The binder covers a surface of β-strands and adjoining loops on the CBM39 domain of the β-1,3-glucan-binding protein from Plodia interpunctella. Part of this surface is aromatic and hydrophobic, and part is rich in arginine and lysine, with a few acidic residues among them. The binder is an antibody Fv, numbered sequentially along each chain rather than by an antibody scheme.

Target sequence: YVVPSAKLEAIYPKGLRVSIPDDGFSLFAFHGKLNEEMDGLEAGHWARDITKPKEGRWTFRDRNVKLKLGDKIYFWTYVIKDGLGYRQDNGEWTVTEFVN

Starting design: VH: QVQLVESGGGVVRPGRSLRLSCAASGFKFSDYNMNWVRQAPGKGLEWVAYINKLGDLKYYRDSVKGRFTISRDDSKNTLYLQMNSLRTEDTAVYYCARYLNHDDDDDISYKIMDVWGLGTTVTVSS VL: DIVMTQSPLSLSVTPGEPASISCRSSQSLDLDEDYSLLDWYLQKPGHSPQLLIYLASKRYSGVPDRFSGSGSGTEYTLKISRVEAEDVGVYYCMQSLQVQRTFGQGTKLEIK

In silico complex, binder last:
């Protein structure tokens, strides 16, 4: 099984939103760092489990982080599907625009 | 009734190893993430390690990384802490604790340590 | 690591009187505008810790309503409206924002 690619969004004036489409998960977790590479499966500065989808998507939010253009997020994601855990490792994303 | 009981504590010299066990009863152990938390004599609480319910994610406080290994055997309803290369600063009462997921309307899972064991004492001294 | 600092470290209270314990964190524990990831525990003498308050202000099941929590950002307070003899012990705040959980140093509550 291949975990769906994460959609990352920098929110104006502050915030980060990370989501994946639902595909029969019982859990979605986001683990990440701002401007610092991840060392293996370390927990990261963001480490949150999401237990319910909304409108067909599993969404993590940090409403307090203030991102700027050129900021880079290093991350990995994790899902539980049919009682098994799956990861997408080595995620990288760069802030190039903001959404409202 | 929900219960956690630790065992395997003892007195050992520095550099030696111990394995702690935490026996769970009264709930479906395989549904829960688990922790070890310790308390040095006359000191406060210190989180040690975490394992998720599937056993595929594990985290440790920095001072025990590479020396301690958390594990679980769901067929035996038992949580373990393998402690290698013990140091005098590892002397403490060790508690296991269960995370209860507490969901909110905002889809954020809050994990609270709602059930704690009775503790088992580890003493590391020359 | 997030450093948690409690004050006072010890307090002595006449039964029936209020008590207040403060907890300060080295960074905000707010997840969003509605939630602060701060828990309070009580360790009674000779016992393991027990959860009192989670999300800064919510009482865990079975906790008497004389216990209340408040605060946001970096500053949090646990209040006991009328202290009873069974409330004796050490109170700990703990941040649950990061996987590496950290506790305050504890506040010992005694009865005069």
């Amino acid at each position: 099984y291949v975990v769906p690619s994460a959609k990352l969004e920098a929110i104006y004036p502050k915030g980060l939103r990370v989501s994946i489409p639902d595909d029969g998960f019982s859990l979605f977790a986001f683990h990440g760092k701002l401007n610092e590479e991840m060392d293996g499966l370390e927990a990261g500065h963001w480490a949150r489990d999401i237990t319910k989808p909304k409108e067909g998507r599993w969404t993590f939010r940090d409403r307090n982080v203030k991102l700027k253009l050129g900021d880079k997020i290093y991350f990995w994601t994790y899902v539980i599907k049919d009682g098994l855990g799956y990861r997408q490792d080595n995620g990288e994303w760069t802030v190039t625009e903001f959404v409202n | 009734q929900v219960q956690l009981v630790e065992s395997g504590g003892g007195v050992v010299r520095p550099g030696r190893s111990l394995r702690l066990s935490c026996a769970a009863s009264g709930f479906k152990f395989s549904d829960y993430n688990m922790n070890w938390v310790r308390q040095a004599p006359g000191k406060g609480l210190e989180w040690v390690a975490y394992i998720n319910k599937l056993g595929d994610l594990k985290y440790y406080r920095d001072s025990v990384k590479g020396r301690f290994t958390i594990s679980r055997d769901d067929s035996k309803n038992t949580l373990y802490l393998q402690m290698n290369s013990l140091r005098t600063e590892d002397t403490a009462v060790y508690y296991c604790a269960r995370y209860l997921n507490h969901d909110d309307d905002d889809d954020i899972s809050y994990k609270i340590m709602d059930v704690w064991g009775l503790g088992t004492t580890v003493t590391v001294s020359s | 690591d997030i450093v948690m600092t409690q004050s006072p470290l010890s307090l002595s209270v006449t039964p029936g009187e209020p008590a207040s314990i403060s907890c300060r964190s080295s960074q905000s524990l707010d997840l969003d505008e509605d939630y602060s990831l701060l828990d309070w525990y009580l360790q009674k003498p000779g016992h393991s810790p027990q959860l009192l308050i989670y999300l800064a202000s919510k009482r865990y099941s079975g906790v008497p309503d004389r216990f209340s929590g408040s605060g946001s950002g970096t500053e949090y307070t646990l209040k006991i409206s009328r202290v009873e003899a069974e409330d004796v012990g050490v109170y700990y705040c703990m941040q649950s924002l990061q996987v590496q959980r950290t506790f305050g140093q504890g506040t010992k509550l005694e009865i005069k």

All structures and binding effects here come from computation, not from measurement. Each round mutates the best design so far, called the incumbent, and is compared with it.

Round 1 tries heavy-chain D56Y + light-chain L31W. Heavy-chain D56 hydrogen-bonds to target Y78 and rests against it, while light-chain L31 only brushes target R48 and the stretch from R61 to N64. Predicted binding is far weaker, and both mutations are dropped. The model cannot place this binder reliably, so there are no new contacts to interpret. Either bulky aromatic might crowd the interface.

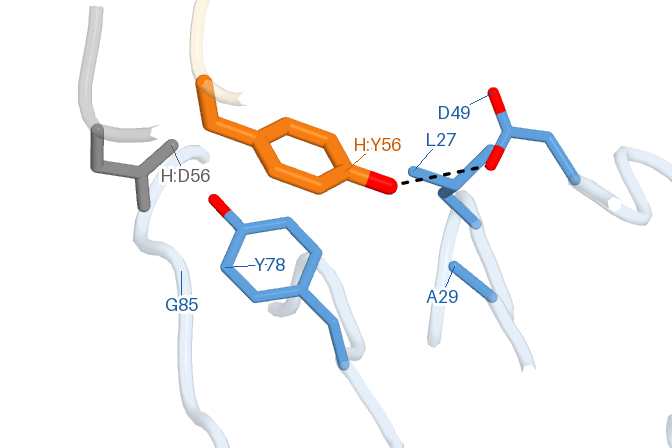
Heavy-chain D56Y, with the old side chain in gray, the new one in orange, and target residues including D49, Y78 and G85 in blue. Only one of the repeated predictions is pictured each time, with dashes for its possible hydrogen bonds; the discussion ignores those that don't recur across predictions.

Round 2 makes light-chain D30N, at a residue that grazes target N64. Predicted binding is essentially unchanged, and the starting design stays. The asparagine hydrogen-bonds to target N64 through its backbone. That bond needs no particular side chain, and the lost charge seems to matter little.

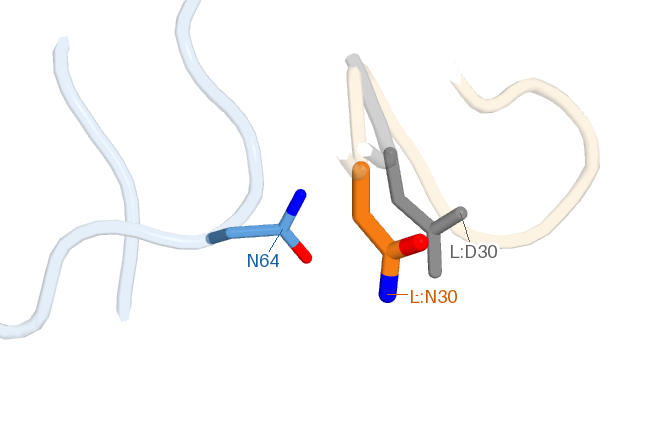
Light-chain D30N beside target N64.

Round 3 combines heavy-chain D56I + S109Y, replacing the aspartate bonded to target Y78 and a serine lying against target D49. By the model, this design is far less likely to bind, and it is discarded. No trustworthy pose emerges. Isoleucine cannot supply the aspartate's side-chain hydrogen bond, a plausible cause, though the tyrosine's bulk may contribute.

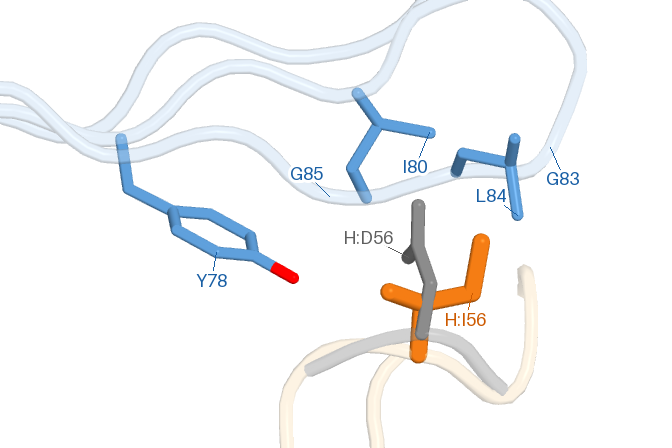
Heavy-chain D56I near target Y78, I80 and L84, with the old binder laid onto the new pose.

Round 4 tests heavy-chain I108N + S109Y. The isoleucine has no lasting contact with the target, and the serine touches target D49. The pair is predicted to be damaging and is not kept. The asparagine hardly reaches target R48, while the tyrosine bonds to that arginine through its backbone and covers target D49 and T51. Distant contacts change too, suggesting that the binder shifts to fit the ring.

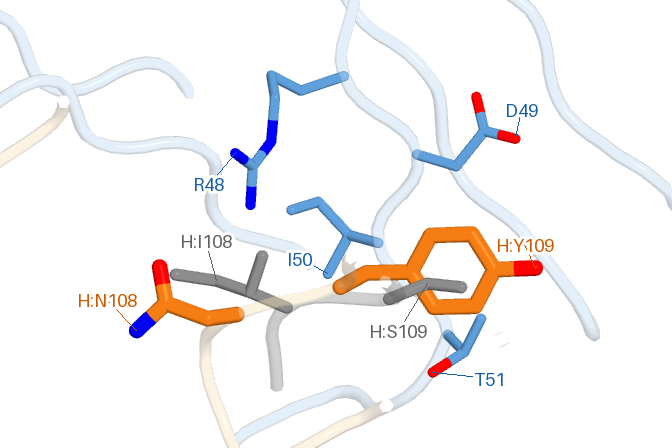
Heavy-chain I108N + S109Y with target R48, D49, I50 and T51.

Round 5 brings heavy-chain L57I + S109A. The leucine sits against target W76 and Y78, the serine against target D49. Predicted binding is reduced, so the incumbent stands. Isoleucine keeps the aromatic neighbours, while alanine touches target T51 instead of D49. The cost could lie in either the altered branching or the missing hydroxyl.

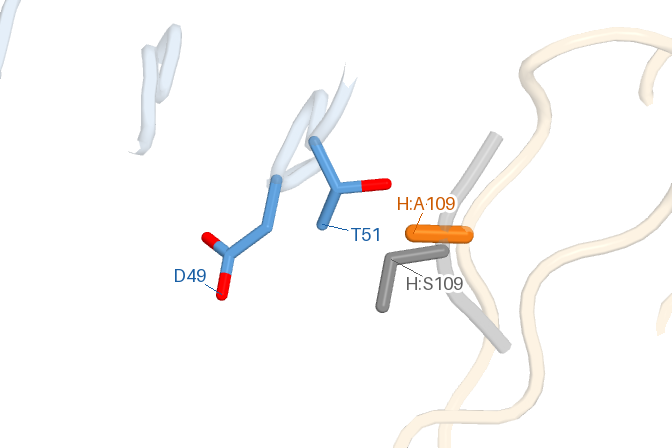
Heavy-chain S109A with target D49 and T51.

Round 6 makes heavy-chain I108Q, at the CDR-H3 isoleucine that lacks a steady target partner. Predicted binding is stronger, and this design becomes the incumbent. Glutamine lies against target R48 and I50 and hydrogen-bonds to the backbone of target R61. Nearby, heavy-chain D106 gains a salt bridge to target R63, and heavy-chain D107 pairs backbones with target T51. The amide probably has the reach to anchor the loop and settle its neighbours.

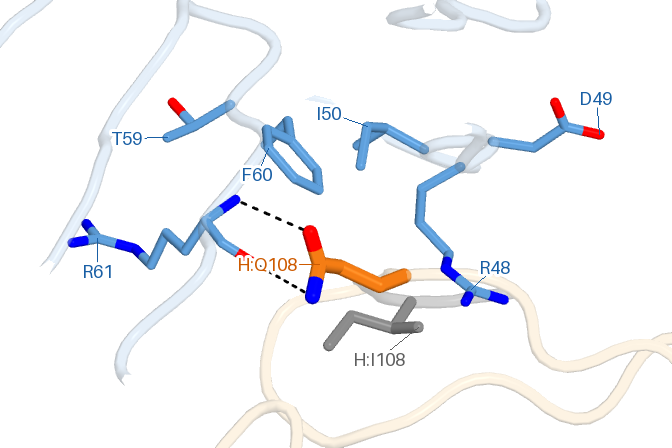
Heavy-chain I108Q among target R48, I50, F60 and R61.

Round 7 tries heavy-chain Q108D, replacing the glutamine that contacts target R48, I50 and R61. The mutation is predicted to destabilize the complex severely, and glutamine stays. Aspartate forms a salt bridge with target R48 but loses the glutamine's packing and its bond to the target backbone, and heavy-chain D106 lets go of target R63. A shorter side chain with no hydrogen-bond donor apparently cannot hold the loop, despite its complementary charge.

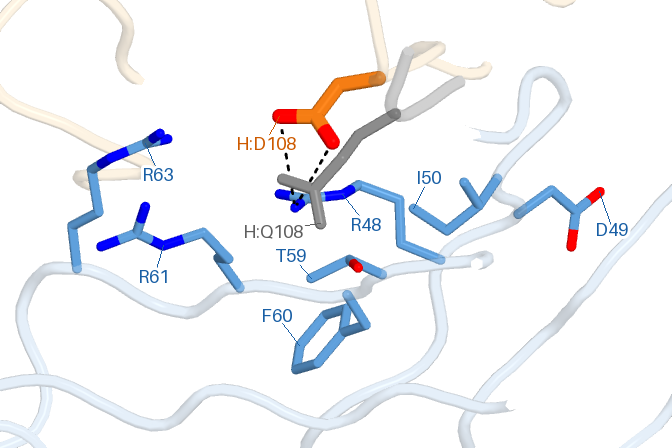
Heavy-chain Q108D with target R48, I50, R61 and R63.

Round 8 pairs heavy-chain S109A + light-chain Q98R. The serine now makes backbone hydrogen bonds with target R48 and D49 and leans on the latter; the glutamine, in CDR-L3, skims target H45. Predicted binding is weaker, and neither mutation advances. Arginine rests on target H45 and bonds to its backbone, but alanine loses the bond to target R48, and other CDR-H3 contacts rearrange. Disturbing that loop may outweigh anything the arginine adds.

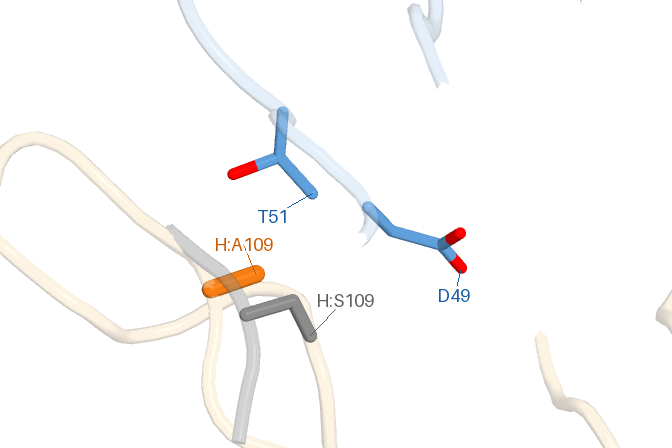
Heavy-chain S109A next to target D49 and T51.

Round 9 tests heavy-chain N101E + light-chain Q98R. The asparagine has no consistent target contact, and the glutamine only just meets target H45. This combination is predicted to be advantageous, and both mutations join the incumbent. Arginine lies against target H45, which may help. The glutamate sits near the like charge of target D49, so its contacts explain no gain, and the credit cannot be divided.

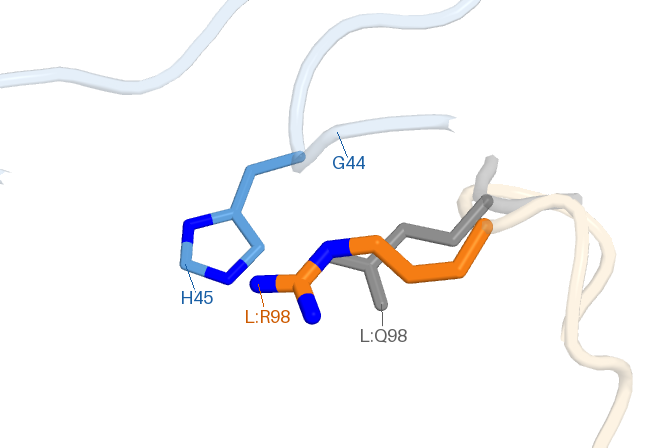
Light-chain Q98R with target G44 and H45.

Round 10 makes heavy-chain S109A + light-chain R98Q, changing the serine that engages target R48 and D49 and the arginine on target H45. The pair is predicted to be tolerated, with no clear gain, so the incumbent remains. Glutamine withdraws to a faint contact with target H45, but alanine this time keeps the backbone bonds to target R48 and D49. Those bonds may matter more than the serine's hydroxyl.

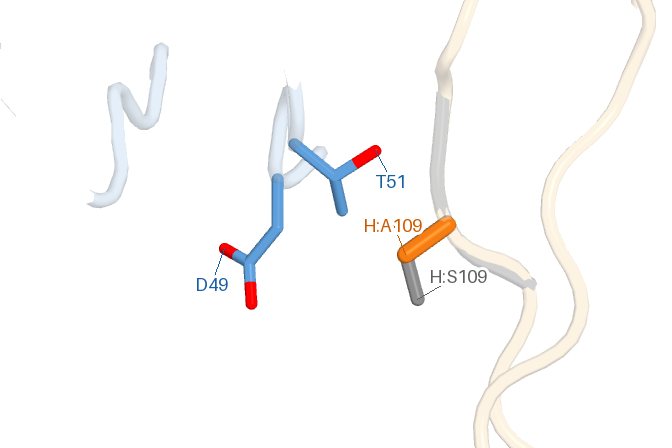
Heavy-chain S109A alongside target D49 and T51.

Round 11 introduces heavy-chain Q108W. In the incumbent, the glutamine nestles among target R48, I50, F60 and R61, bonding to the backbone of R61. Predicted binding is slightly reduced, and the mutation is left out. Tryptophan contacts only target R48. A ring against arginine may recover part of what is lost, which could explain why it costs less than aspartate.

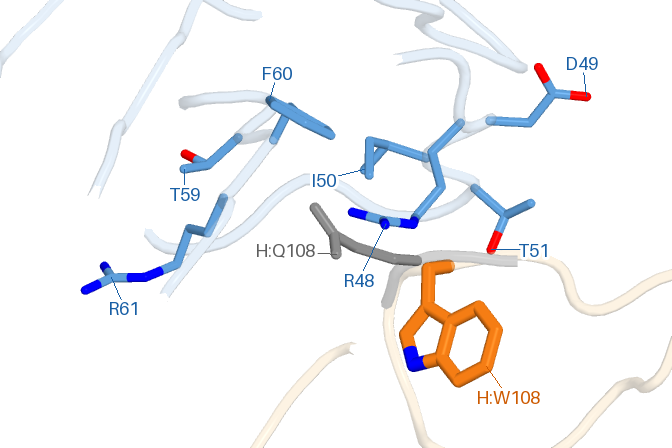
Heavy-chain Q108W with target R48, I50, F60 and R61.

Round 12 tries heavy-chain D107G + light-chain S96A. The aspartate bonds through its backbone to target T51, touches target K52 and forms a salt bridge with target K54; the serine grazes target R48. Together the mutations are predicted to stabilize the complex, and both are carried forward. Glycine preserves the backbone bonds, heavy-chain D106 takes over target K54, and light-chain L31 gains contacts with target D62 and R63. Glycine's flexibility may let the loop settle, though neither mutation is tested alone.

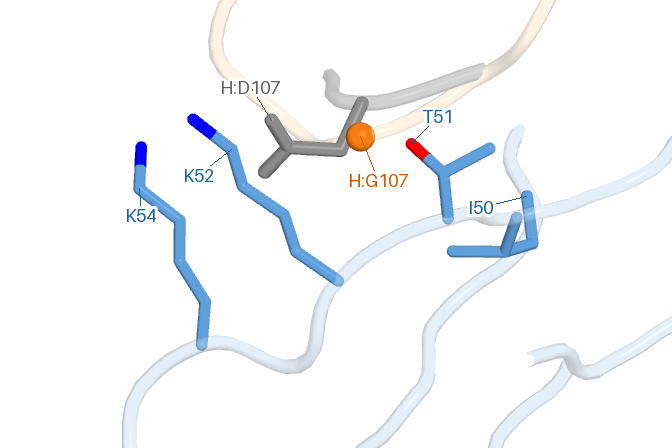
Heavy-chain D107G with target I50, T51, K52 and K54.

Round 13 makes light-chain R98N, where arginine lies against target H45. The result is slightly less likely to bind, by the model, so arginine is retained. Asparagine scarcely reaches the histidine, suggesting a modest benefit from a long side chain here.

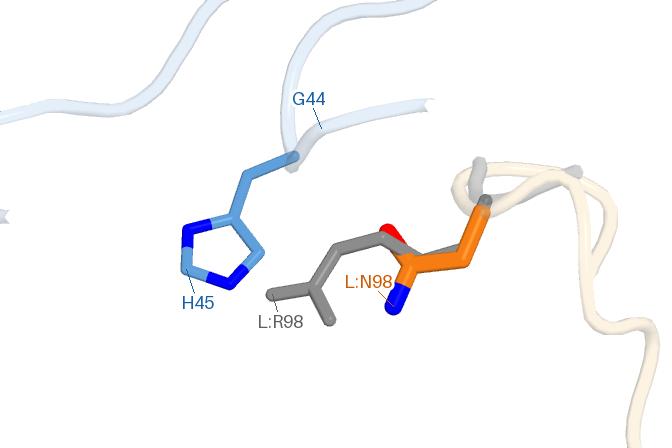
Light-chain R98N near target G44 and H45.

Round 14 combines heavy-chain K53M + light-chain D30T, at residues in marginal contact with target I80 and N64, respectively. Predicted binding is about the same, and the incumbent holds. Methionine stays at the fringe of target I80, while threonine makes a backbone hydrogen bond to target N64. Both side chains seem peripheral.

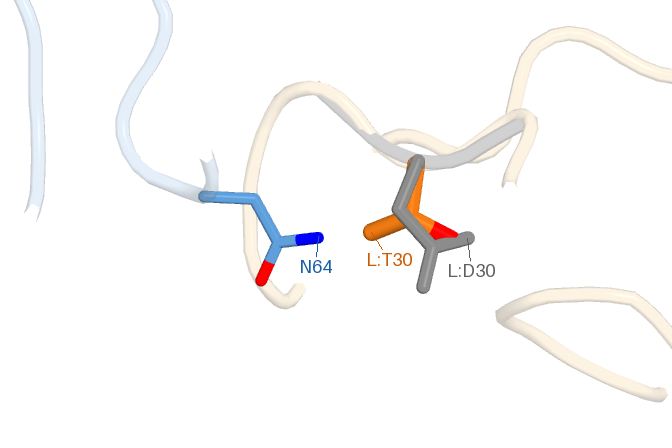
Light-chain D30T with target N64.

Round 15 tests light-chain A96Q, where alanine brushes target R48. The mutation is predicted to be tolerated but offers no advantage, so alanine stays. Glutamine bonds to that arginine through its backbone, while light-chain D32 loses its packing against target R63. These small changes may cancel.

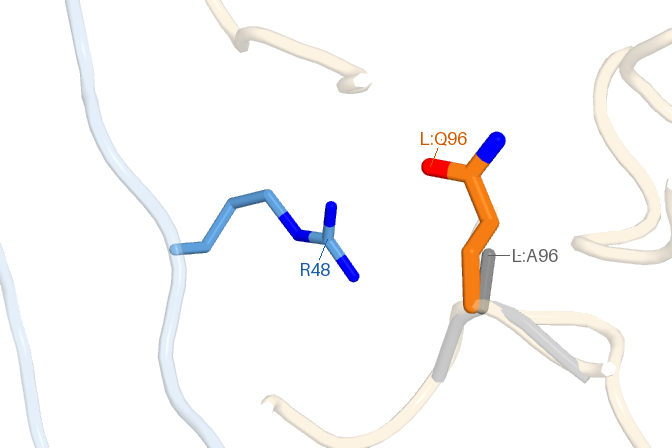
Light-chain A96Q beside target R48.

Round 16 brings light-chain D30Q + L37Y, at CDR-L1 residues that lightly touch target N64 and R48, respectively. Predicted binding is effectively unchanged, and neither is adopted. Glutamine makes a backbone bond to target N64 and tyrosine leans on target R48, while heavy-chain Y59 loses contact with target E42. Extra contact at this edge appears to be worth little.

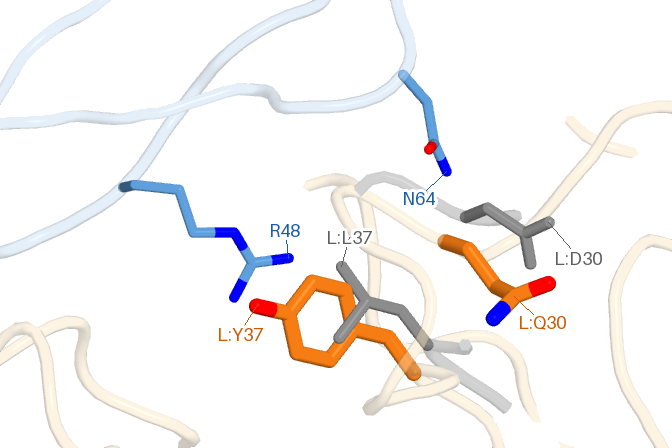
Light-chain D30Q + L37Y with target R48 and N64.

Round 17 tries heavy-chain D56T + D106E. The first aspartate bonds to and rests on target Y78, and the second forms salt bridges with target K54 and R63. Predicted binding is weaker, so both aspartates remain. Threonine keeps the hydrogen bond but not the packing, and heavy-chain N52 and L57 also lose target Y78. Glutamate trades target K54 for R61. A looser hold on the tyrosine is a plausible cause, though the shifted salt bridge may share the blame.

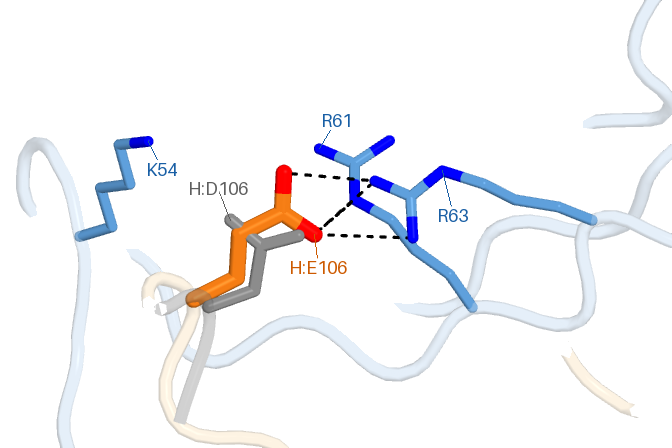
Heavy-chain D106E with target K54, R61 and R63.

Round 18 pairs heavy-chain D103T + Q108E. The aspartate touches and hydrogen-bonds to target T51; the glutamine contacts target I50, F60 and R61, including the backbone of R61. The pair is predicted to destabilize the complex and is set aside. Threonine still bonds to target T51. Glutamate keeps target I50 and forms a salt bridge with target R48, but loses the bond to target R61. As with aspartate at this position, the missing amide donor is a likely cause, although it is not isolated here.

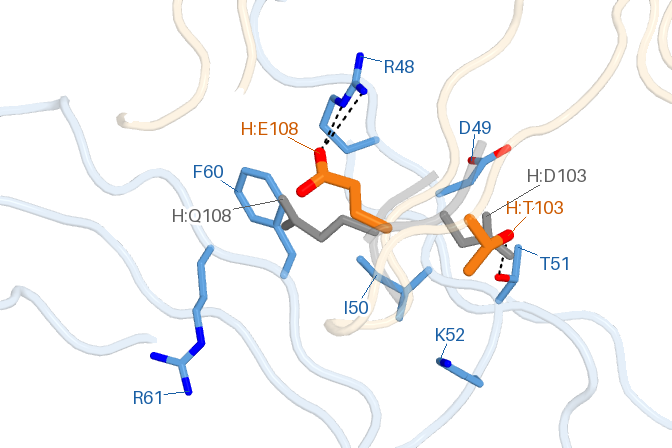
Heavy-chain D103T + Q108E with target R48, I50, T51 and R61.

The best design is the incumbent from round 12, carrying heavy-chain N101E + D107G + I108Q and light-chain S96A + Q98R. Its predicted binding is far stronger than that of the starting design, and its interface is modelled with confidence.

Final design: VH: QVQLVESGGGVVRPGRSLRLSCAASGFKFSDYNMNWVRQAPGKGLEWVAYINKLGDLKYYRDSVKGRFTISRDDSKNTLYLQMNSLRTEDTAVYYCARYLEHDDDDGQSYKIMDVWGLGTTVTVSS VL: DIVMTQSPLSLSVTPGEPASISCRSSQSLDLDEDYSLLDWYLQKPGHSPQLLIYLASKRYSGVPDRFSGSGSGTEYTLKISRVEAEDVGVYYCMQALRVQRTFGQGTKLEIK

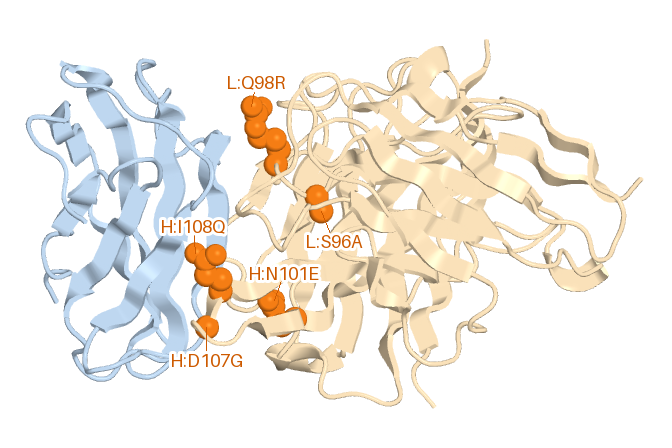
The whole final complex, with the target in pale blue, the binder in pale orange, and side chains that differ from the start as orange spheres.

The predictions favor a binder whose CDR-H3 backbone runs along the target strand from R48 to T51. The clearest preference is for glutamine at heavy-chain 108, long enough to reach target I50 and F60 and able to hydrogen-bond to the backbone of target R61. Small neighbours suit it: glycine at heavy-chain 107, adopted as part of a pair, and serine at heavy-chain 109. Around them, heavy-chain D106 complements target K54 and R63, heavy-chain K111 complements target D49, and heavy-chain D103 bonds to target T51.

On the hydrophobic patch, the favored design keeps heavy-chain L54 and L57 against target W76, Y78, I80 and L84, with heavy-chain N52 and D56 as compact polar partners for target Y78. Arginine at light-chain 98 is mildly preferred against target H45, while light-chain 30 and 96 accept several side chains.

The predictions argue against replacing heavy-chain D56 or placing tyrosine at heavy-chain 109, although that evidence comes only from paired mutations. They also disfavor acids at heavy-chain 108, where a salt bridge to target R48 appears to be a poor exchange for a well-packed amide bonded to the target's backbone.